User: The target is a putative steroid delta-isomerase from Frankia: MERMSAARAAVDRYLHLINERRYDEIASIFAPDGLFLAPIGEEFRGREAIHGFYSAGLRVIAPAKVWASSAVAEGNVCVIEISAQLPGEEAGRTHTVVDHFTVDDAGLVTRMAVYLRPEEIANTRAVLGGA

The starting minibinder is: SLKEKREDIIWDGFFKLIKFHNKLNIVKKKKEDGEGDEEVKEEIKEILKEVEEKLNKFKKKIDEYEEETGVEDEYIEEAKEIADEQMEELKALQ

Co-folded model of the target and the binder:
């Protein structure tokens, strides 16, 4: 195994910050004009917008734990499968997403895209529909 | 069920508080770029009115849940704290 890539290091930092509840620091792993493509169908461009997603959004549904189920890094890209336990669903249920990270030469995330399985999307839509 | 009501508040908070954060950032940008423009001032008033109404509605949903259950849930209290922070920011932008 060769050196850990800058992309993989950014991913490791990201997961660490979430597990430490350090939501205010997450945007700093992004380039100043970094792009976050959220699973809710919105784009967050720049550190201020990305900070809002984590500090106003993820902070509310703060996962008890997140971890990488698998990771593949090549060049300036790291793709990971992240598993999480969310509040209210503690008894053995986990949520899984796939994140695609791209970094620049300084190791700052220029683009992060999050993909969800269809059943996670349906659960989200039920909440938005005011069930 | 109480579990279903709790999940509804948490998910509602997750999505709505992000949207409110984004709308407050739009207002900040409009104030910086359009200072003195009457059309921009009216747009800002409409956005802030909408966000304020929705924040109050969300906080009321939490208050009713806590009154009915007598329960003070850590995650729901976090959502309430964020909503209070957004209300303070909104007031400063008015």
């Amino acid at each position: 195994m060769e050196r850990m890539s800058a992309a993989r290091a950014a991913v490791d930092r990201y997961l660490h910050l979430i597990n430490e509840r350090r939501y205010d620091e997450i945007a700093s792993i992004f380039a100043p004009d970094g792009l976050f493509l959220a699973p809710i169908g919105e784009e967050f461009r720049g550190r201020e917008a990305i900070h809002g997603f984590y500090s106003a959004g993820l902070r509310v549904i703060a996962p008890a734990k997140v971890w990488a189920s698998s990771a593949v890094a090549e060049g300036n890209v790291c793709v990971i499968e992240i598993s999480a336990q969310l509040p209210g669903e503690e008894a053995g249920r986990t949520h899984t997403v796939v994140d695609h990270f791209t970094v620049d030469d300084a190791g700052l995330v220029t683009r992060m895209a999050v993909y969800l399985r269809p059943e996670e999307i349906a659960n989200t839509r039920a909440v938005l529909g005011g069930a | 069920s109480l579990k279903e009501k709790r999940e509804d508040i948490i998910w509602d908070g997750f999505f709505k508080l992000i949207k409110f954060h984004n709308k407050l950032n739009i207002v900040k940008k409009k104030k910086e770029d359009g200072e003195g423009d009457e059309e921009v001032k009216e747009e800002i008033k409409e956005i802030l009115k909408e966000v304020e109404e929705k924040l109050n509605k969300f906080k009321k949903k939490i208050d009713e849940y806590e009154e009915e259950t007598g329960v003070e849930d850590e995650y729901i209290e976090e959502a309430k704290e964020i909503a209070d922070e957004q209300m303070e920011e909104l007031k400063a932008l008015q």

Where do they meet?

Expert: Binder helix 1 lies across a largely nonpolar target patch that includes Phe44, Phe53, Gly57 and Ile61. Helix 3 meets the target's Arg59, Val60 and Pro87. All structures and binding effects here are computed, not measured.

User: The first round changes binder Gly13 to Lys and Phe15 to Tyr, both in helix 1. Gly13 grazes target Ala56 and Val60; Phe15 rests against Ile40, Thr124 and Leu128. Is the predicted effect on affinity positive, negative or null?

Expert: Negative. No reliable bound structure emerges. Both mutations bring polar groups toward nonpolar surface, so either could be responsible.

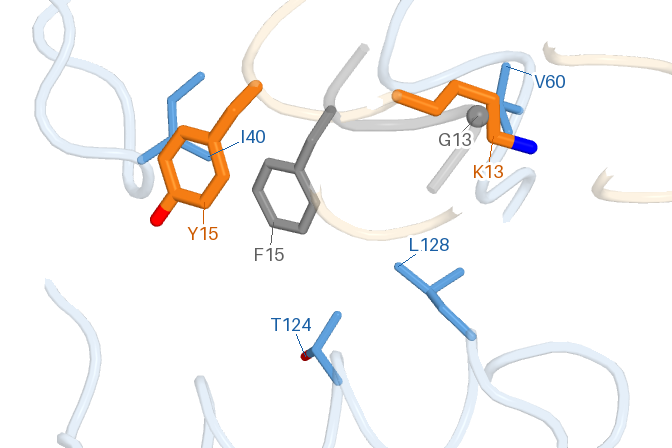
Binder Gly13 to Lys and Phe15 to Tyr near target Ile40, Val60, Thr124 and Leu128, with old side chains gray, new ones orange and target residues blue. The close-ups each come from a single predicted structure, whose polar contacts are dashed; some don't hold up in repeat predictions, and the text doesn't count them.

User: Binder Ile18 sits against target Phe44, Phe53 and Gly57, and Glu81 forms a salt bridge with Arg59. Are Ile18 to Leu and Glu81 to Asp predicted to make the binder stick better?

Expert: No, predicted binding worsens, and the binder's placement becomes uncertain. Leucine's different branching may fit poorly, or the shorter aspartate may not reach the arginine.

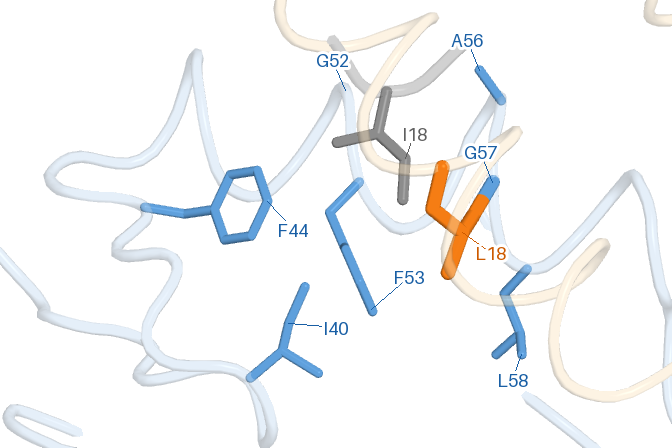
Ile18 to Leu near target Phe44, Phe53 and Gly57.

User: Binder Asp12 skims target Val127, and Asn22 contacts Phe44. Would Asp12 to Val with Asn22 to Leu be expected to raise or lower binding?

Expert: Lower it, according to the prediction. The complex cannot be modelled with confidence, so contacts offer no explanation. The starting design remains the parent sequence.

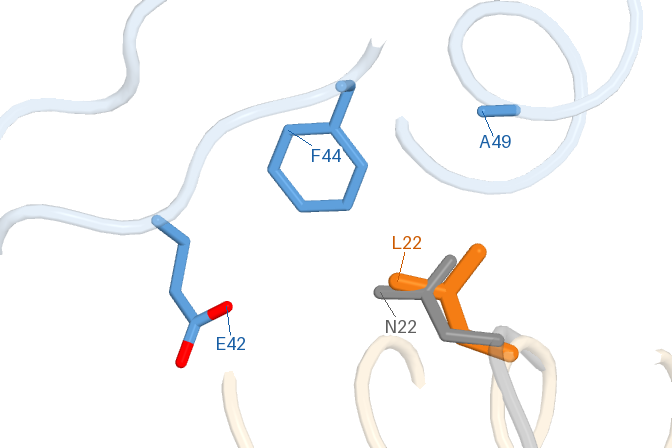
Asn22 to Leu near target Glu42 and Phe44.

User: Binder His21 hydrogen-bonds to target Glu48's backbone and touches Gly52. Is predicted binding enhanced by His21 to Tyr together with Asn22 to Glu, beside target Phe44?

Expert: Yes, greatly enhanced in the prediction, and both mutations enter the parent sequence. Tyr21 keeps the hydrogen bond and lies against target Glu48, His51 and Gly52, while Glu22 only brushes Phe44. The larger ring plausibly covers more of that target helix, though the two contributions cannot be separated.

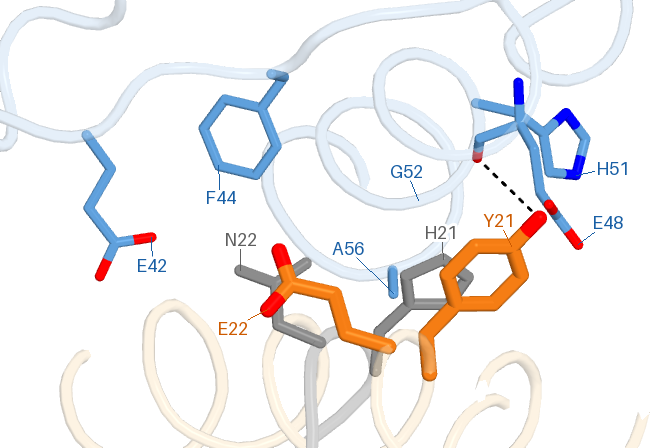
His21 to Tyr and Asn22 to Glu near target Phe44, Glu48, His51 and Gly52.

User: Next come Tyr21 to Lys, replacing that ring, and Glu81 to Tyr, replacing a partner of target Arg59. Is the effect positive, negative or null?

Expert: Negative, as modelled. Lys21 touches target His51 and Gly52 but loses the backbone hydrogen bond, and Tyr81 hardly reaches Arg59. Binder Asn25 finds new hydrogen bonds, which apparently do not compensate.

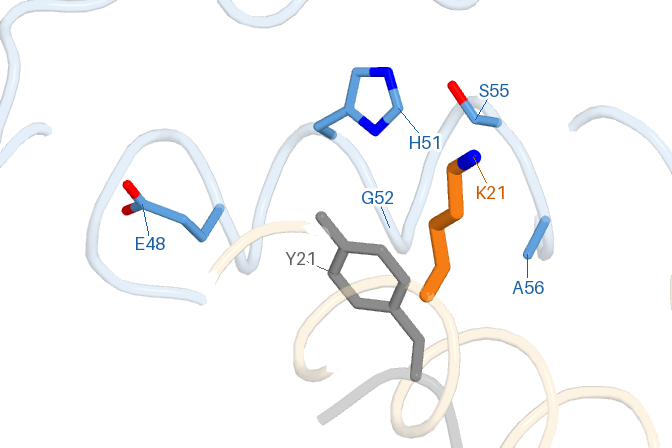
Tyr21 to Lys near target Glu48, His51 and Gly52.

User: In helix 3, binder Ile82 rests on target Ala56 and Arg59, and Glu85 pairs with that arginine. Are Ile82 to Met and Glu85 to Gln expected to help it stick?

Expert: No, computed binding is worse. Met82 keeps the same neighbours, but neutral Gln85 makes no lasting contact, and binder Glu81 also loses its salt bridge. Weaker charge pairing is a plausible cause.

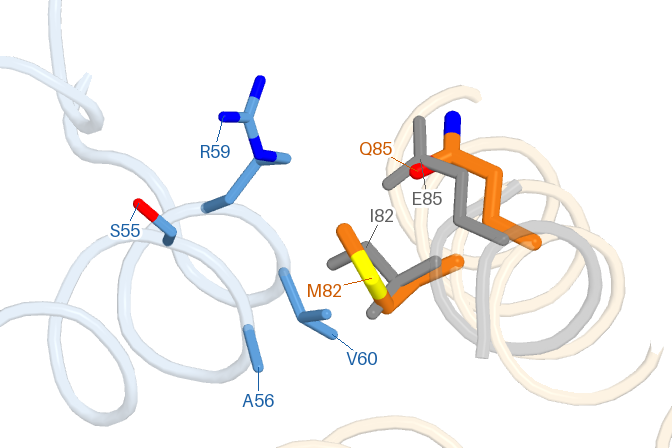
Ile82 to Met and Glu85 to Gln near target Ala56 and Arg59.

User: Binder Tyr75, also in helix 3, leans on the target's loop residue Pro87. Would Tyr75 to Leu be predicted to raise or lower binding?

Expert: It is expected to lower it sharply, with no dependable bound arrangement. A short, branched side chain may be unable to reach across the loop as the ring does.

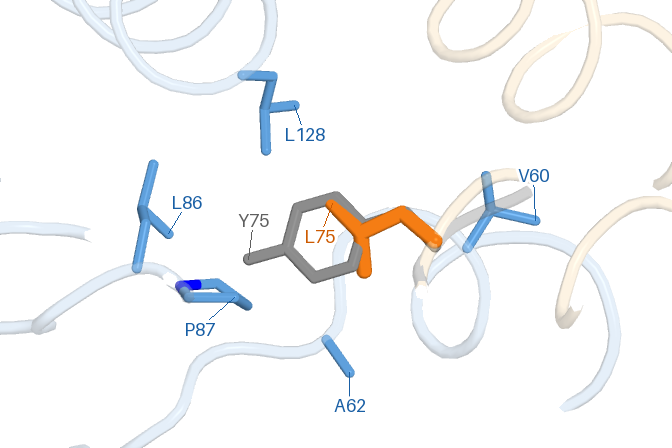
Tyr75 to Leu near target Val60, Ala62 and Pro87.

User: In the parent sequence, Trp11 contacts target Ile61 and Leu128. Is modelled binding enhanced by Trp11 to Phe?

Expert: No, the prediction is diminished binding. Phe11 leaves both residues for target Arg125, suggesting that the smaller ring cannot span this nonpolar surface.

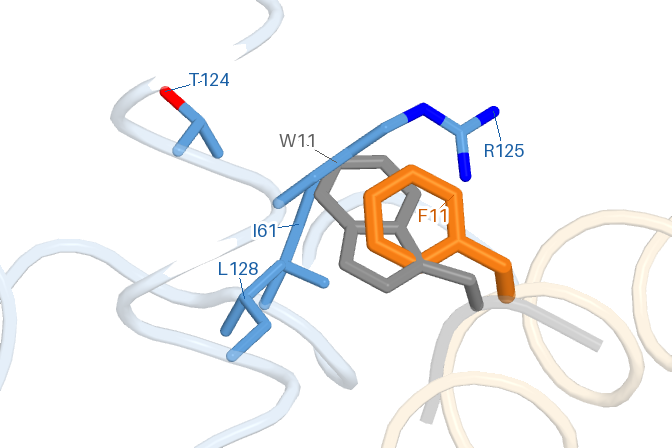
Trp11 to Phe near target Ile61, Arg125 and Leu128.

User: Binder Tyr75 touches target Pro87, and Ala79 touches Val60. Is the effect of Tyr75 to Lys plus Ala79 to Ser positive, negative or null?

Expert: Strongly negative, by prediction. Lys75 still meets Pro87 and hydrogen-bonds to target Ile61's backbone, but Ser79 scarcely contacts Val60, and helix 1 loses some packing. Added polarity probably suits this greasy area poorly.

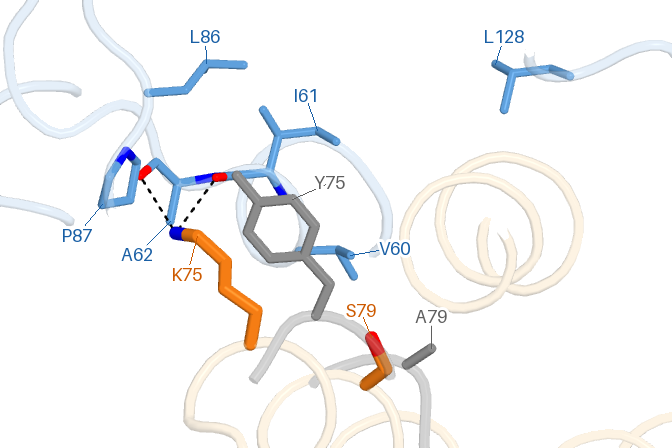
Tyr75 to Lys and Ala79 to Ser near target Val60, Ile61 and Pro87.

User: Early in helix 1, binder Lys3 has no stable partner, and Ile10 now only grazes target Val60 and Ile61. Are Lys3 to Arg and Ile10 to Leu predicted to make it stick better?

Expert: Yes, predicted binding improves, and both join the parent sequence. Arg3 reaches target Gly129 and Ala131, while Leu10 settles against Val60 and Leu128. Binder Trp11 and Tyr75 also gain contacts, although Glu81 loses its salt bridge. Fuller coverage of the target's C-terminal end may explain the gain.

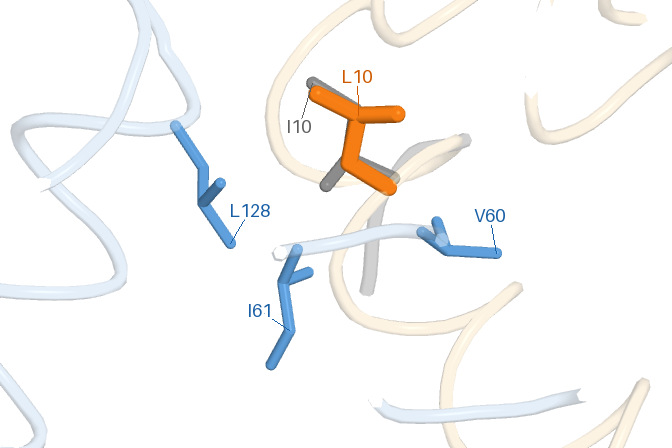
Ile10 to Leu near target Val60, Ile61 and Leu128.

User: Binder Trp11 now contacts target Ile121, Arg125 and Leu128, and Ile18 still covers Phe44, Phe53 and Gly57. Would Trp11 to Phe with Ile18 to Arg be expected to raise or lower binding?

Expert: Lower it, as computed. Phe11 trades target Ile121 for Thr124, and Arg18 gains a salt bridge to Glu42 but leaves Gly57. Phe11 alone already fares worse, so the arginine's share is unclear.

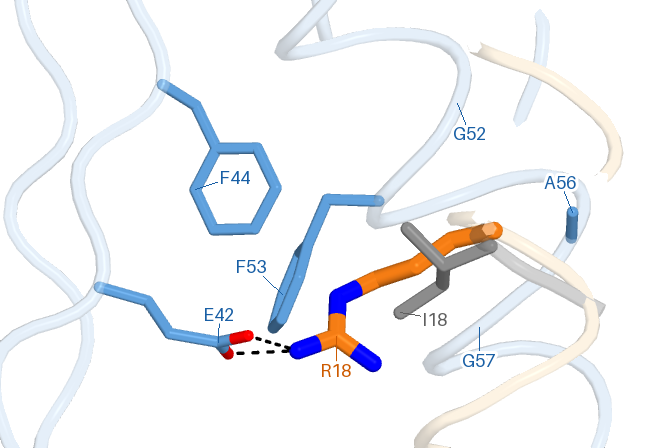
Ile18 to Arg near target Glu42, Phe44, Phe53 and Gly57.

User: Is computed binding enhanced by Glu85 to Trp alone, where the binder's glutamate pairs with target Arg59?

Expert: No, it is predicted to diminish. Trp85 finds no consistent partner, so the likely cost is a salt bridge lost with nothing in return.

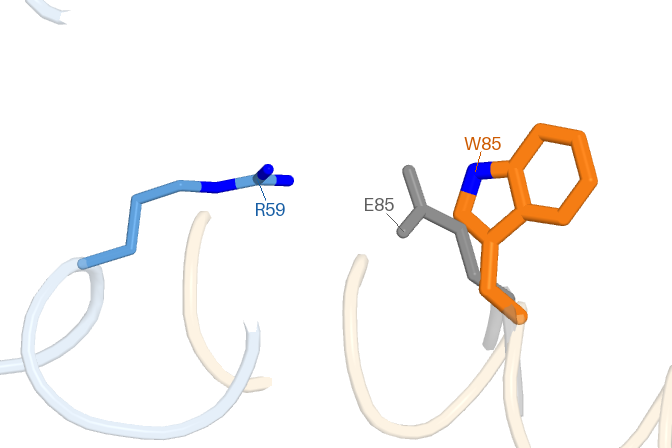
Glu85 to Trp near target Arg59.

User: Binder Tyr75 now touches target Ile61, Ala62 and Pro87, and hydrogen-bonds to Ala62's backbone. Is the effect of Tyr75 to Met positive, negative or null?

Expert: Positive in the model, so Met75 enters the parent sequence. It gives up the hydrogen bond but nestles among target Ile61, Pro87 and Leu128, and binder Glu81 regains its salt bridge. Methionine may fit because it is longer and more flexible than leucine, without lysine's charge, though those variants come from an earlier parent sequence.

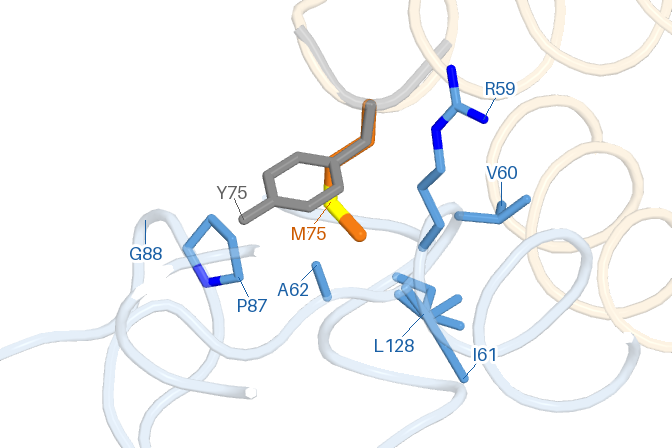
Tyr75 to Met near target Ile61, Pro87 and Leu128.

User: Binder Phe14 lies against target Phe53, Gly57, Leu58 and Ile61, while Glu77 has no regular partner. Are Phe14 to Met and Glu77 to Asp expected to make the binder hold on better?

Expert: No, predicted binding stays roughly where it is, and neither is kept. Met14 retains only Gly57 and Ile61, and Asp77 stays unengaged. Binder Leu10 picks up target Val60, perhaps offsetting the loss.

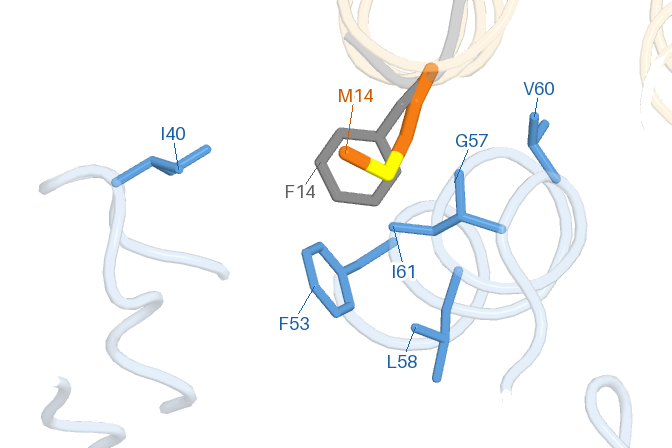
Phe14 to Met near target Phe53, Gly57, Leu58 and Ile61.

User: Binder Glu7 forms a salt bridge with target Arg125, and Leu10 touches Leu128. Would Glu7 to Arg with Leu10 to Phe be predicted to raise or lower binding?

Expert: A large drop is expected, and no trustworthy complex emerges. Arg7 could repel the target's arginine, and Phe10 could be too bulky.

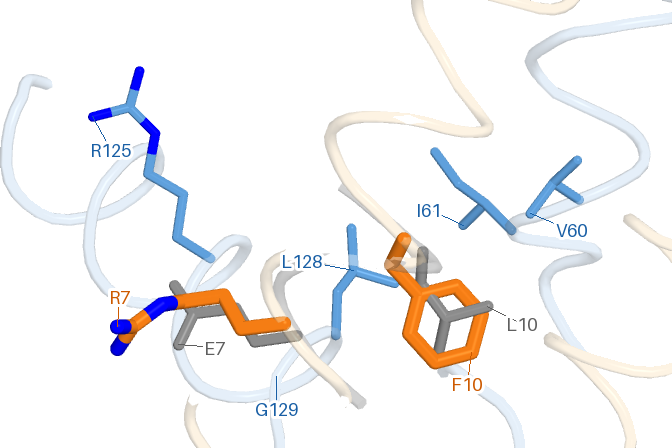
Glu7 to Arg and Leu10 to Phe near target Val60, Arg125 and Leu128.

User: Binder Phe14 covers the patch around target Gly57, and Ile82 rests on Ala56 and Arg59. Is modelled binding enhanced by Phe14 to Trp with Ile82 to Tyr?

Expert: No, it is greatly diminished in the prediction. Trp14 hydrogen-bonds to Gly57's backbone but loses Leu58, while Tyr82 keeps the same partners. Binder Leu17, Tyr21 and Lys29 each lose a contact, suggesting that the added bulk displaces helix 1.

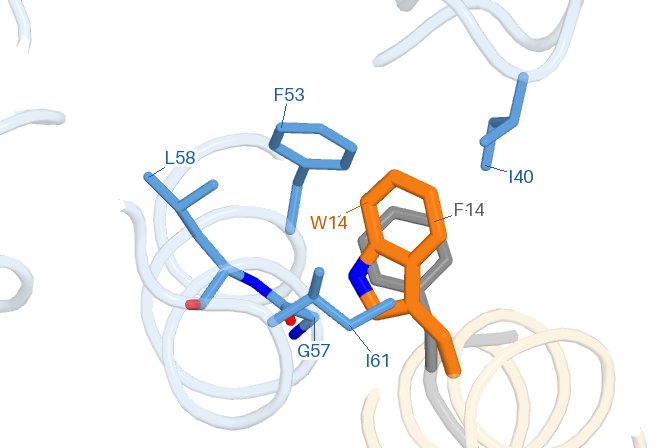
Phe14 to Trp near target Phe53, Gly57, Leu58 and Ile61.

User: What about Phe14 to Met alone, at that same patch: positive, negative or null?

Expert: Essentially null, as computed, so Phe14 stays. Met14 again loses target Phe53 and Leu58 while binder Leu10 gains Val60. The position seems to tolerate a slimmer nonpolar side chain.

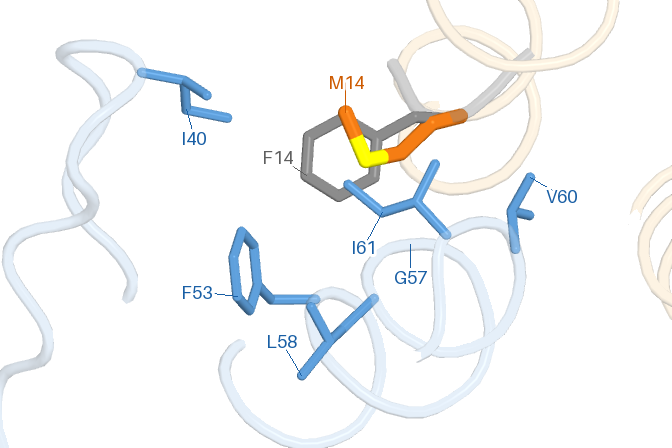
Phe14 to Met near target Phe53, Gly57, Leu58 and Ile61.

User: Which design comes out best, and what does this target want?

Expert: The best carries Lys3 to Arg, Ile10 to Leu, His21 to Tyr, Asn22 to Glu and Tyr75 to Met, and is predicted to bind far better than the start: SLREKREDILWDGFFKLIKFYEKLNIVKKKKEDGEGDEEVKEEIKEILKEVEEKLNKFKKKIDEYEEETGVEDEMIEEAKEIADEQMEELKALQ

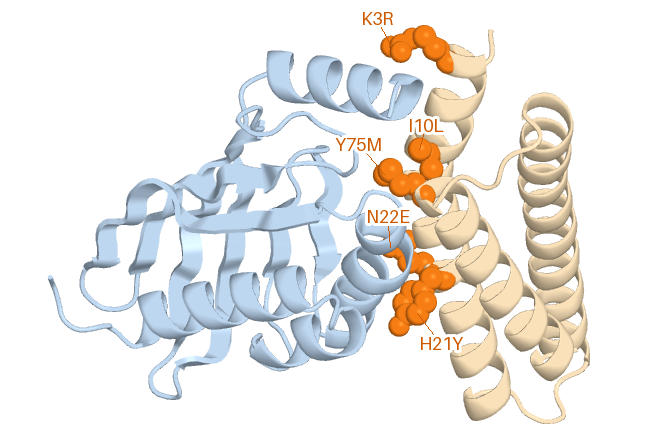
The final complex, with the target pale blue, the binder pale orange and the changed side chains as orange spheres.

The predictions favor a nonpolar face on binder helix 1: Leu10 and the large Trp11 by target Leu128, Phe or Met at 14 over Gly57, and Ile18 against Phe44 and Phe53. At its ends, they favor Arg3 near target Gly129 and Tyr21 along Glu48 to Gly52, each introduced alongside another mutation. In helix 3, they favor flexible, nonpolar Met75 by target Pro87, with Ala79 against Val60. Binder acids face the target's arginines: Glu7 at Arg125, and Glu78, Glu81 and Glu85 around Arg59.

They argue against shrinking binder Trp11, putting leucine at 75 or replacing Glu85. Paired mutations also caution against reversing Glu7's charge, adding bulk at 10, 14 or 82, and placing polar groups on the nonpolar patch, even when a new hydrogen bond or salt bridge appears.